Mutating an antibody against a DNA-binding protein from Eubacteriales

The target was a DNA-binding protein from Eubacteriales, or possibly one domain of it: MSKSEKLPENIKPEMIGEKRYVRISEGARRYSVSPNTFRMMAAEAHAIIHVRRIVLIDTKMIDEYLEAFREE

The starting antibody Fv, numbered sequentially along each chain, was: VH: QVQLVQSGAEVKKPGASVKVSCKASGYSLKYSAFSWVRQAPGQGIEWMGWINLEDGDTNYAQKVQGRVTMTTDRSTSTAYMDLRSLRSDDTAVYYCARSKAAYLFGKFVIQGISVWGQGTTVTVSS VL: DVVMTQSPLSLPVTLGQPASISCRSSQSLLDSDGDNYLNWFQQRPGQSPRRLIYKASNRSSGVPDRFSGSGSGTDFTLKISRVEAEDVGFYYCMQHFQLRYTFGGGTKVEIK

Modelled complex:
């Protein structure tokens, strides 16, 4: 675990229960895909947020992207 | 729910152009492609093409290739179909229709048509 | 382009009797996951089309259960178990297996 990782100050407390913003490893576990697959999904969903040295994935954008493949 | 509202009826002379708009409203519109089809009086449905809302990529039917231009305005979720060099056999009701569409691992994936606009009558007569 | 052929072109039916519409494609619409990329639409007189069936056999939300779709690959059927007055109109199949969509020629359902 990185000793220097911090959440951005604009992350609100209500996001802590079910994290909207996750690292790639956590997102890959949550969505049951490999880390490489999750990174590719995040790129196509425009969900990648760079905050200095931190890469965060916006899971709301991931969920919205996945709905495009739900027929109804 | 998604609704599609089209611009009003048009009467044109041969050789003119027509531009029909289709405004989408509702939830989850980001990953959409909009098809344009037409239906001449007493005839079936002819697909003219689609446009991807996100990136403006298009696919046109060969019959109208070179005469049609489809565009989008992402800020208003509006699709446009511009048909040029009109002929009397372009007289039809023009429909827009929405499909879900997104890229999956670099490959464009587009679903079937789920929602239709109300139609726009275009009459081309001298 | 994939050619879609519907039959019959016209289907007069007595109220309360079944109706069956055939749609055939010039190539298979079945993907490797077992899904058939075929829609059925209804167009009532003076109205825009509405989707009845997606993936060949799934009813869209709000579509009465008297409508059913079946078939796979190149041969598809839309059935109306008991025709009602509001079922009058045109019915179209459409393939979206190719990026260029194509429609069947349509079937007119009318009460005799």

Every structure and outcome here was predicted, and none came from a binding measurement.

The first trial made heavy-chain F108L/Q111L, in CDR-H3, and the design ranked better. Q111 had only grazed the target's A68, F69 and E71, whereas leucine packed against F69 and E71. A nonpolar side chain plausibly suited the ring of F69 better than an amide did. Position 108 had no lasting contact with either side chain, though its share of the gain could not be separated. Both mutations were kept.

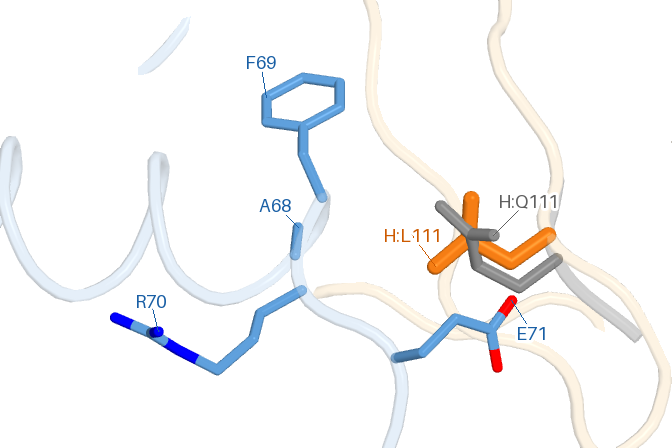
Heavy-chain Q111L beside the target's A68, F69, R70 and E71, with the old side chain gray, the new one orange and target residues blue. These views use one predicted model apiece and draw its polar contacts as dashes; a bond that most other predictions lack is treated as absent in the text.

Next came heavy-chain Y31H/E54R, which ranked far worse than the best design so far and was dropped. In CDR-H1, Y31 had lain against the target's E64, Y65 and A68, and the smaller histidine lost E64. In CDR-H2, arginine preserved the hydrogen bond to the target's H46 and added packing there. Thinner coverage of the helix or the charge reversal may have mattered, but the contacts hardly explained so large a fall.

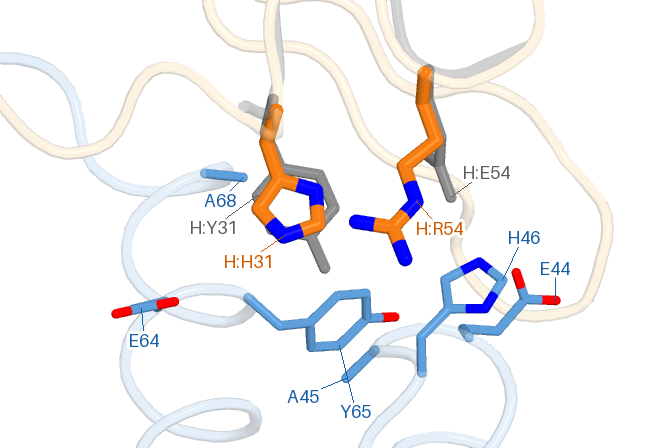
Heavy-chain Y31H/E54R with the target's H46, E64, Y65 and A68.

Heavy-chain L104F/G112P, both in CDR-H3, was expected to help. L104 had packed only on the target's F69, while phenylalanine reached M40 as well, and methionine and aromatic rings generally pack well together. Position 112 just brushed the target's E71 before and after, although proline might have stiffened the loop. Meanwhile, the salt bridge to E71 passed from light-chain R51 to K55. The pair was carried forward.

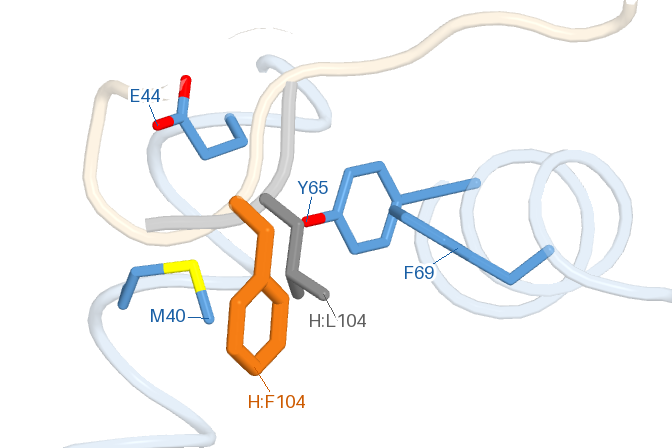
Heavy-chain L104F among the target's M40, E44, Y65 and F69.

Heavy-chain A33V/E54L with light-chain L99G ranked better again. Leucine gave up the hydrogen bond from E54 to the target's H46, and none of the three new residues touched the target consistently. The contacts offered no reason for the gain, but that hydrogen bond appeared dispensable. All three mutations joined the best design so far.

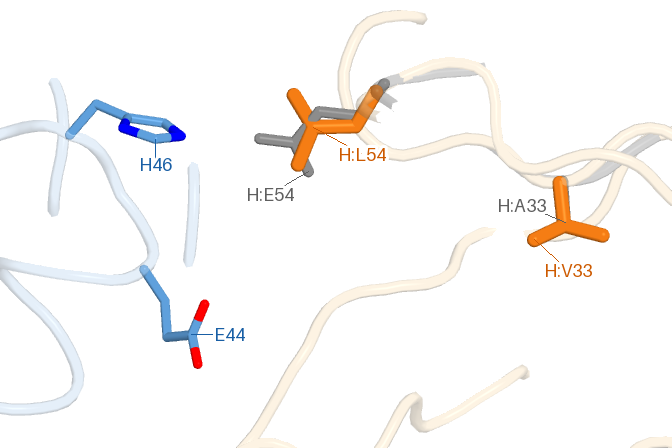
Heavy-chain A33V/E54L with the target's E44 and H46.

The following trial combined heavy-chain L111G with light-chain H96N/G99L, and it ranked worse. Glycine, having no side chain, lost the packing on the target's F69 and E71. Heavy-chain K100 also lost its hydrogen bond to the target's R70 backbone, and light-chain D35 came close to the similarly charged E71. The two CDR-L3 positions stayed out of steady contact, so the missing leucine seemed the likeliest cause. Nothing was kept.

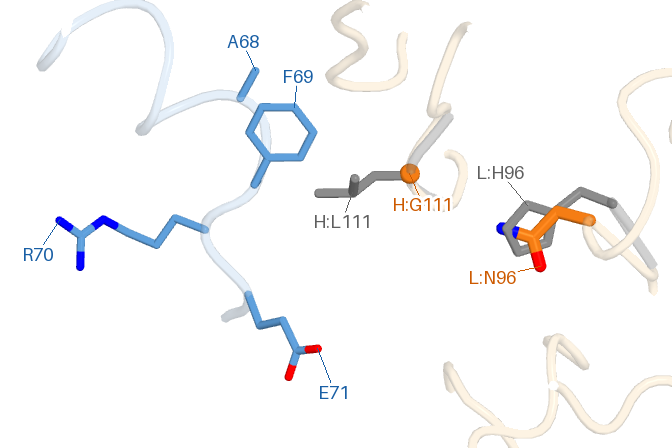
Heavy-chain L111G and light-chain H96N, with the target's A68, F69, R70 and E71.

Heavy-chain F104R/S114D was expected to hurt badly and was rejected. F104 had rested on the target's M40 and F69, and S114 had hydrogen-bonded to and packed against its E72. The mutant could not be placed reliably on the target, so its contacts were unknown. A charge on a nonpolar patch and an aspartate beside a glutamate were both plausible liabilities.

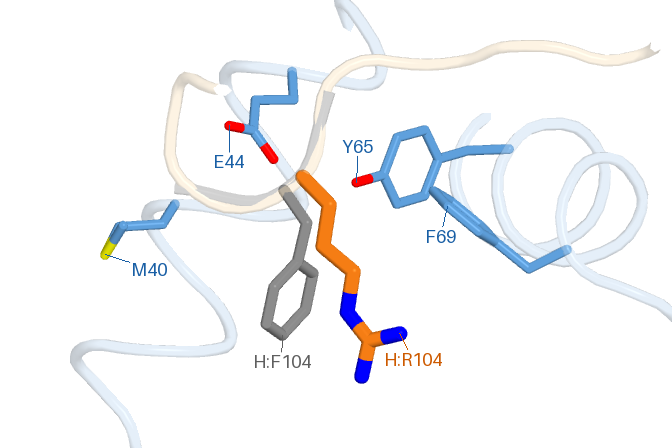
Heavy-chain F104R with the target's M40, E44, Y65 and F69.

With heavy-chain A102V/L111V/S114P, the design ranked far worse, and again no dependable binding geometry emerged. A102 had sat against the target's Y65 and F69, where valine may have been too bulky. At 111, valine shortened the side chain that had reached F69 and E71, and proline at 114 removed the hydroxyl available to E72. Any of these could have contributed, and all were discarded.

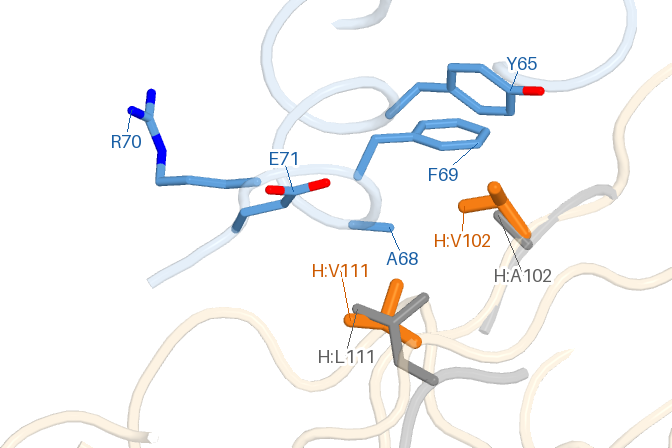
Heavy-chain A102V/L111V with the target's Y65, A68, F69, R70 and E71.

Heavy-chain Y31F/F104L/L111K ranked worse than the best design so far. F31 traded the target's A68 for A45, L104 lost M40, and K111 held on to F69 but formed no salt bridge with E71, losing that contact instead. Some new contacts appeared elsewhere, but heavy-chain K30 lost its salt bridge to the target's E64, and heavy-chain K100 its hydrogen bonds to the E67 and R70 backbone. The set was left behind.

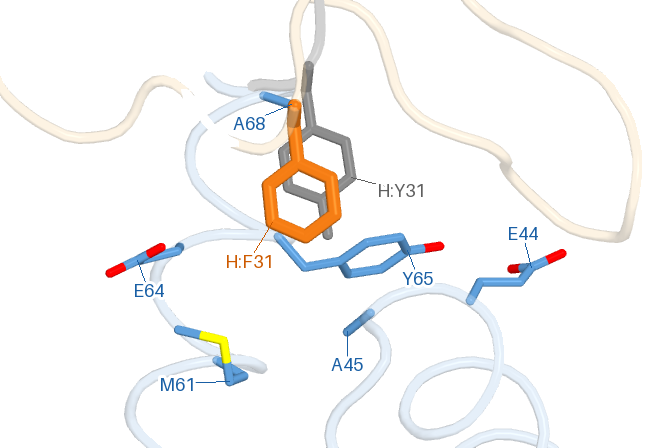
Heavy-chain Y31F with the target's A45, M61, E64, Y65 and A68.

Heavy-chain Y31F/F104L/L111I ranked far worse and was also set aside. F31 kept the tyrosine's partners and added the target's A45, and isoleucine packed on F69 and E71 as leucine had. The M40 contact at 104 and the heavy-chain K30 salt bridge were again missing. Only position 111 differed from the previous trial, so isoleucine apparently suited it less than lysine here. The contacts did not show why, though branching near the backbone might have strained the loop.

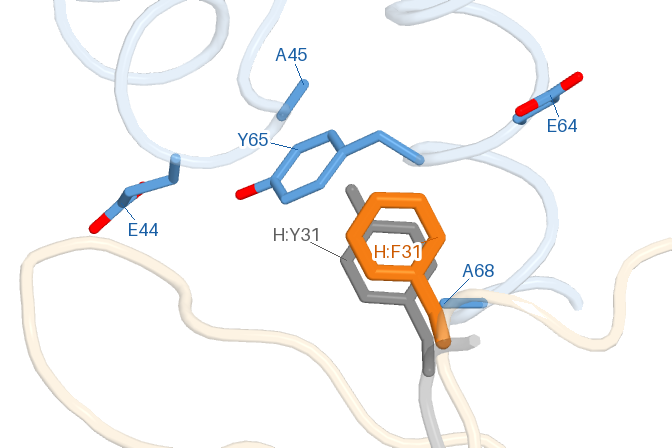
Heavy-chain Y31F with the target's E44, A45, E64, Y65 and A68.

Pairing heavy-chain Y31P with light-chain Y54K was expected to hurt greatly. The two tyrosines had packed on the target's E64, Y65 and A68, and on its E71, respectively. Without them, the complex could not be modelled with confidence. Proline removed a broad ring and may have distorted CDR-H1, while the framework lysine brought no evident rescue despite the nearby glutamates. Both tyrosines stayed.

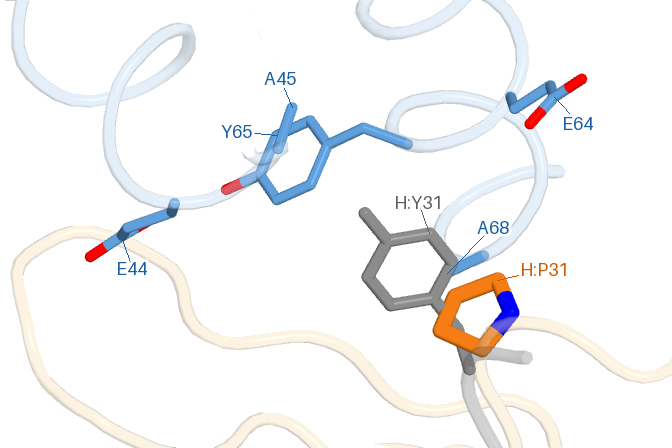
Heavy-chain Y31P with the target's E64, Y65 and A68.

Heavy-chain F105L/P112S left the ranking essentially unchanged. Leucine covered the target's T37 and M40 as phenylalanine had, suggesting that a ring was not essential there. Serine hydrogen-bonded to the target's E71, which proline had only skimmed, and heavy-chain F104 shifted from the target's M40 to M41. The new hydrogen bonding brought no net advantage, and the pair was not adopted.

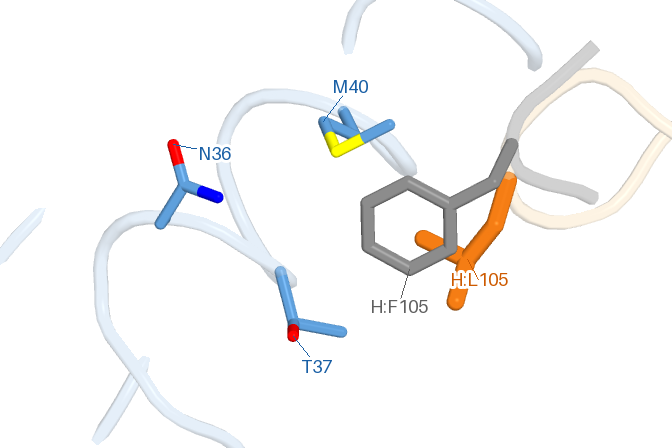
Heavy-chain F105L with the target's N36, T37 and M40.

Heavy-chain F104L/L111Q, which restored two starting residues, ranked far worse. Leucine no longer reached the target's M40, glutamine made only glancing contact with A68 and F69, and light-chain Y54 slipped off the target's E71. This supported the joint value of F104 and L111, which both remained, without dividing the credit between them.

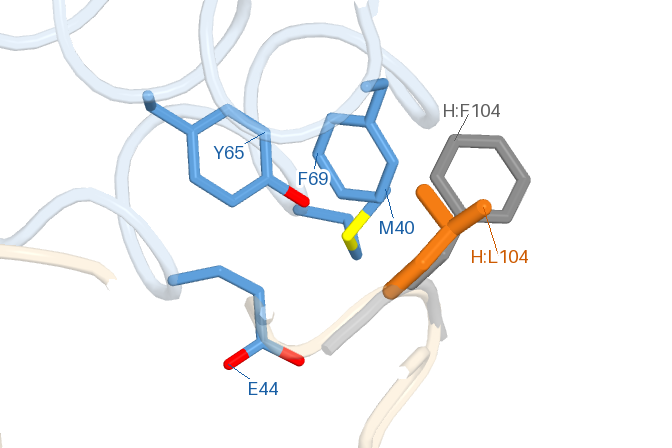
Heavy-chain F104L with the target's M40, E44, Y65 and F69.

For heavy-chain F104L/F105L/G106Y, the ranking was much worse. L104 lost the target's M40 and L105 lost T37. G106 had scarcely touched the target's E44, and Y106 hydrogen-bonded to it, but through its backbone. Shrinking both rings while replacing a flexible glycine may have spoiled the fit of the loop tip. None was retained.

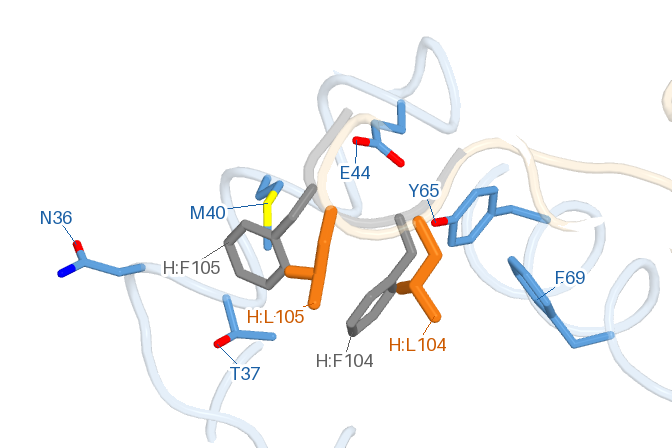
Heavy-chain F104L/F105L with the target's T37, M40, E44 and F69.

Heavy-chain K30F/L111W was expected to hurt substantially. Phenylalanine exchanged the salt bridge with the target's E64 for packing on H46, and tryptophan touched F69 but not E71. Light-chain Y54 also left E71, and heavy-chain K100 lost its bond to the target's E67 backbone. The lost charge pair and the tryptophan's bulk were both possible causes, and the best design so far stood.

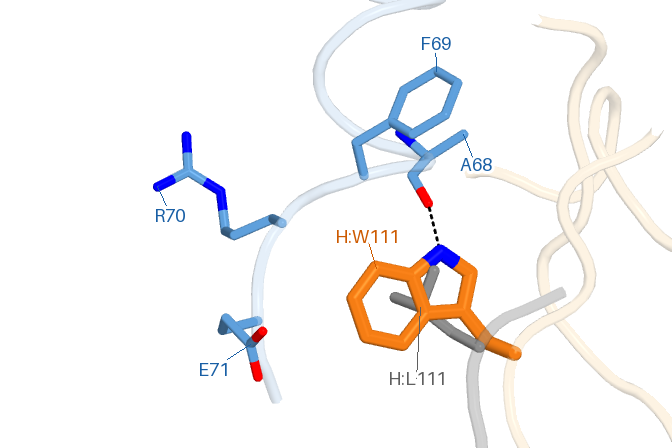
Heavy-chain L111W with the target's A68, F69, R70 and E71.

Heavy-chain S114R with light-chain K55V ranked far worse and was dropped. Arginine replaced the serine's hydrogen bond to the target's E72 with a salt bridge, but valine, in CDR-L2, gave up the salt bridge to E71. Light-chain Y54 moved from E71 to a hydrogen bond with the E72 backbone. Extra attention to E72 apparently could not make up for leaving E71.

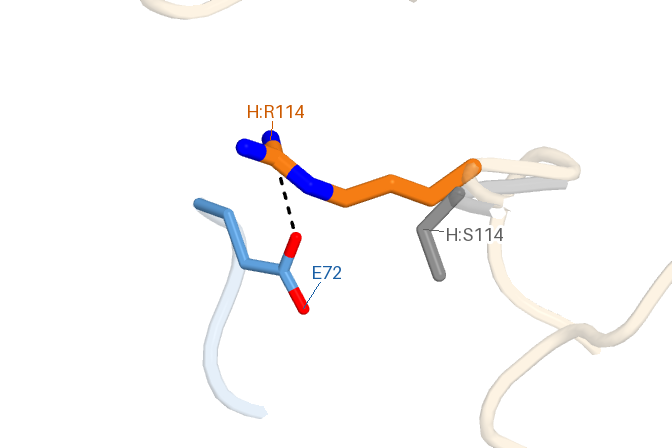
Heavy-chain S114R with the target's E72.

The best design overall therefore came from the fourth trial and carried heavy-chain A33V/E54L/L104F/F108L/Q111L/G112P with light-chain L99G. It ranked far better than the start, and its interface was predicted with confidence. Its sequence was: VH: QVQLVQSGAEVKKPGASVKVSCKASGYSLKYSVFSWVRQAPGQGIEWMGWINLLDGDTNYAQKVQGRVTMTTDRSTSTAYMDLRSLRSDDTAVYYCARSKAAYFFGKLVILPISVWGQGTTVTVSS VL: DVVMTQSPLSLPVTLGQPASISCRSSQSLLDSDGDNYLNWFQQRPGQSPRRLIYKASNRSSGVPDRFSGSGSGTDFTLKISRVEAEDVGFYYCMQHFQGRYTFGGGTKVEIK

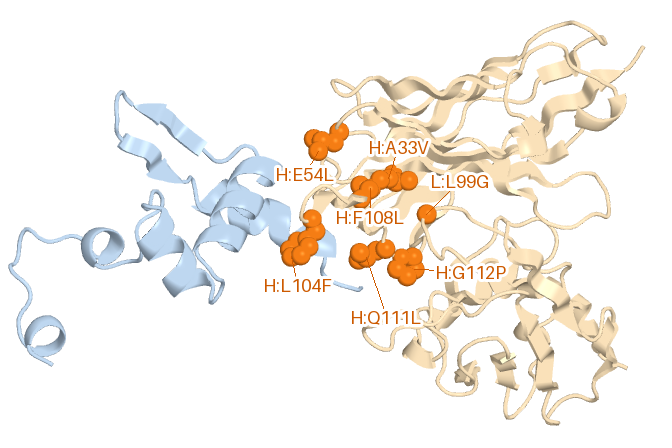
The whole final complex, with the target pale blue, the binder pale orange and side chains that differ from the start as orange spheres.

Taken together, the predictions favored a nonpolar CDR-H3 surface around the target's F69: a small residue at heavy-chain 102, phenylalanine at 104 reaching M40, valine at 109 and leucine at 111. Heavy-chain 105 covered the target's T37 and M40 with phenylalanine, or with leucine in one combination, and heavy-chain Y31 lay along the target's E64, Y65 and A68.

Around that core, the predictions favored positive and polar partners for an acidic surface. Heavy-chain K30 paired with the target's E64, and heavy-chain K100 held the backbone of E67 and R70. Light-chain K55 and Y54 met the target's E71, while light-chain R51 and heavy-chain S114 met E72.

Because mutations always came in groups, the warnings were less certain for any single position. The predictions argued against shrinking or charging heavy-chain 104, replacing heavy-chain Y31, L111 or S114, and giving up the salt bridges to the target's E64 and E71, even in exchange for new contacts nearby.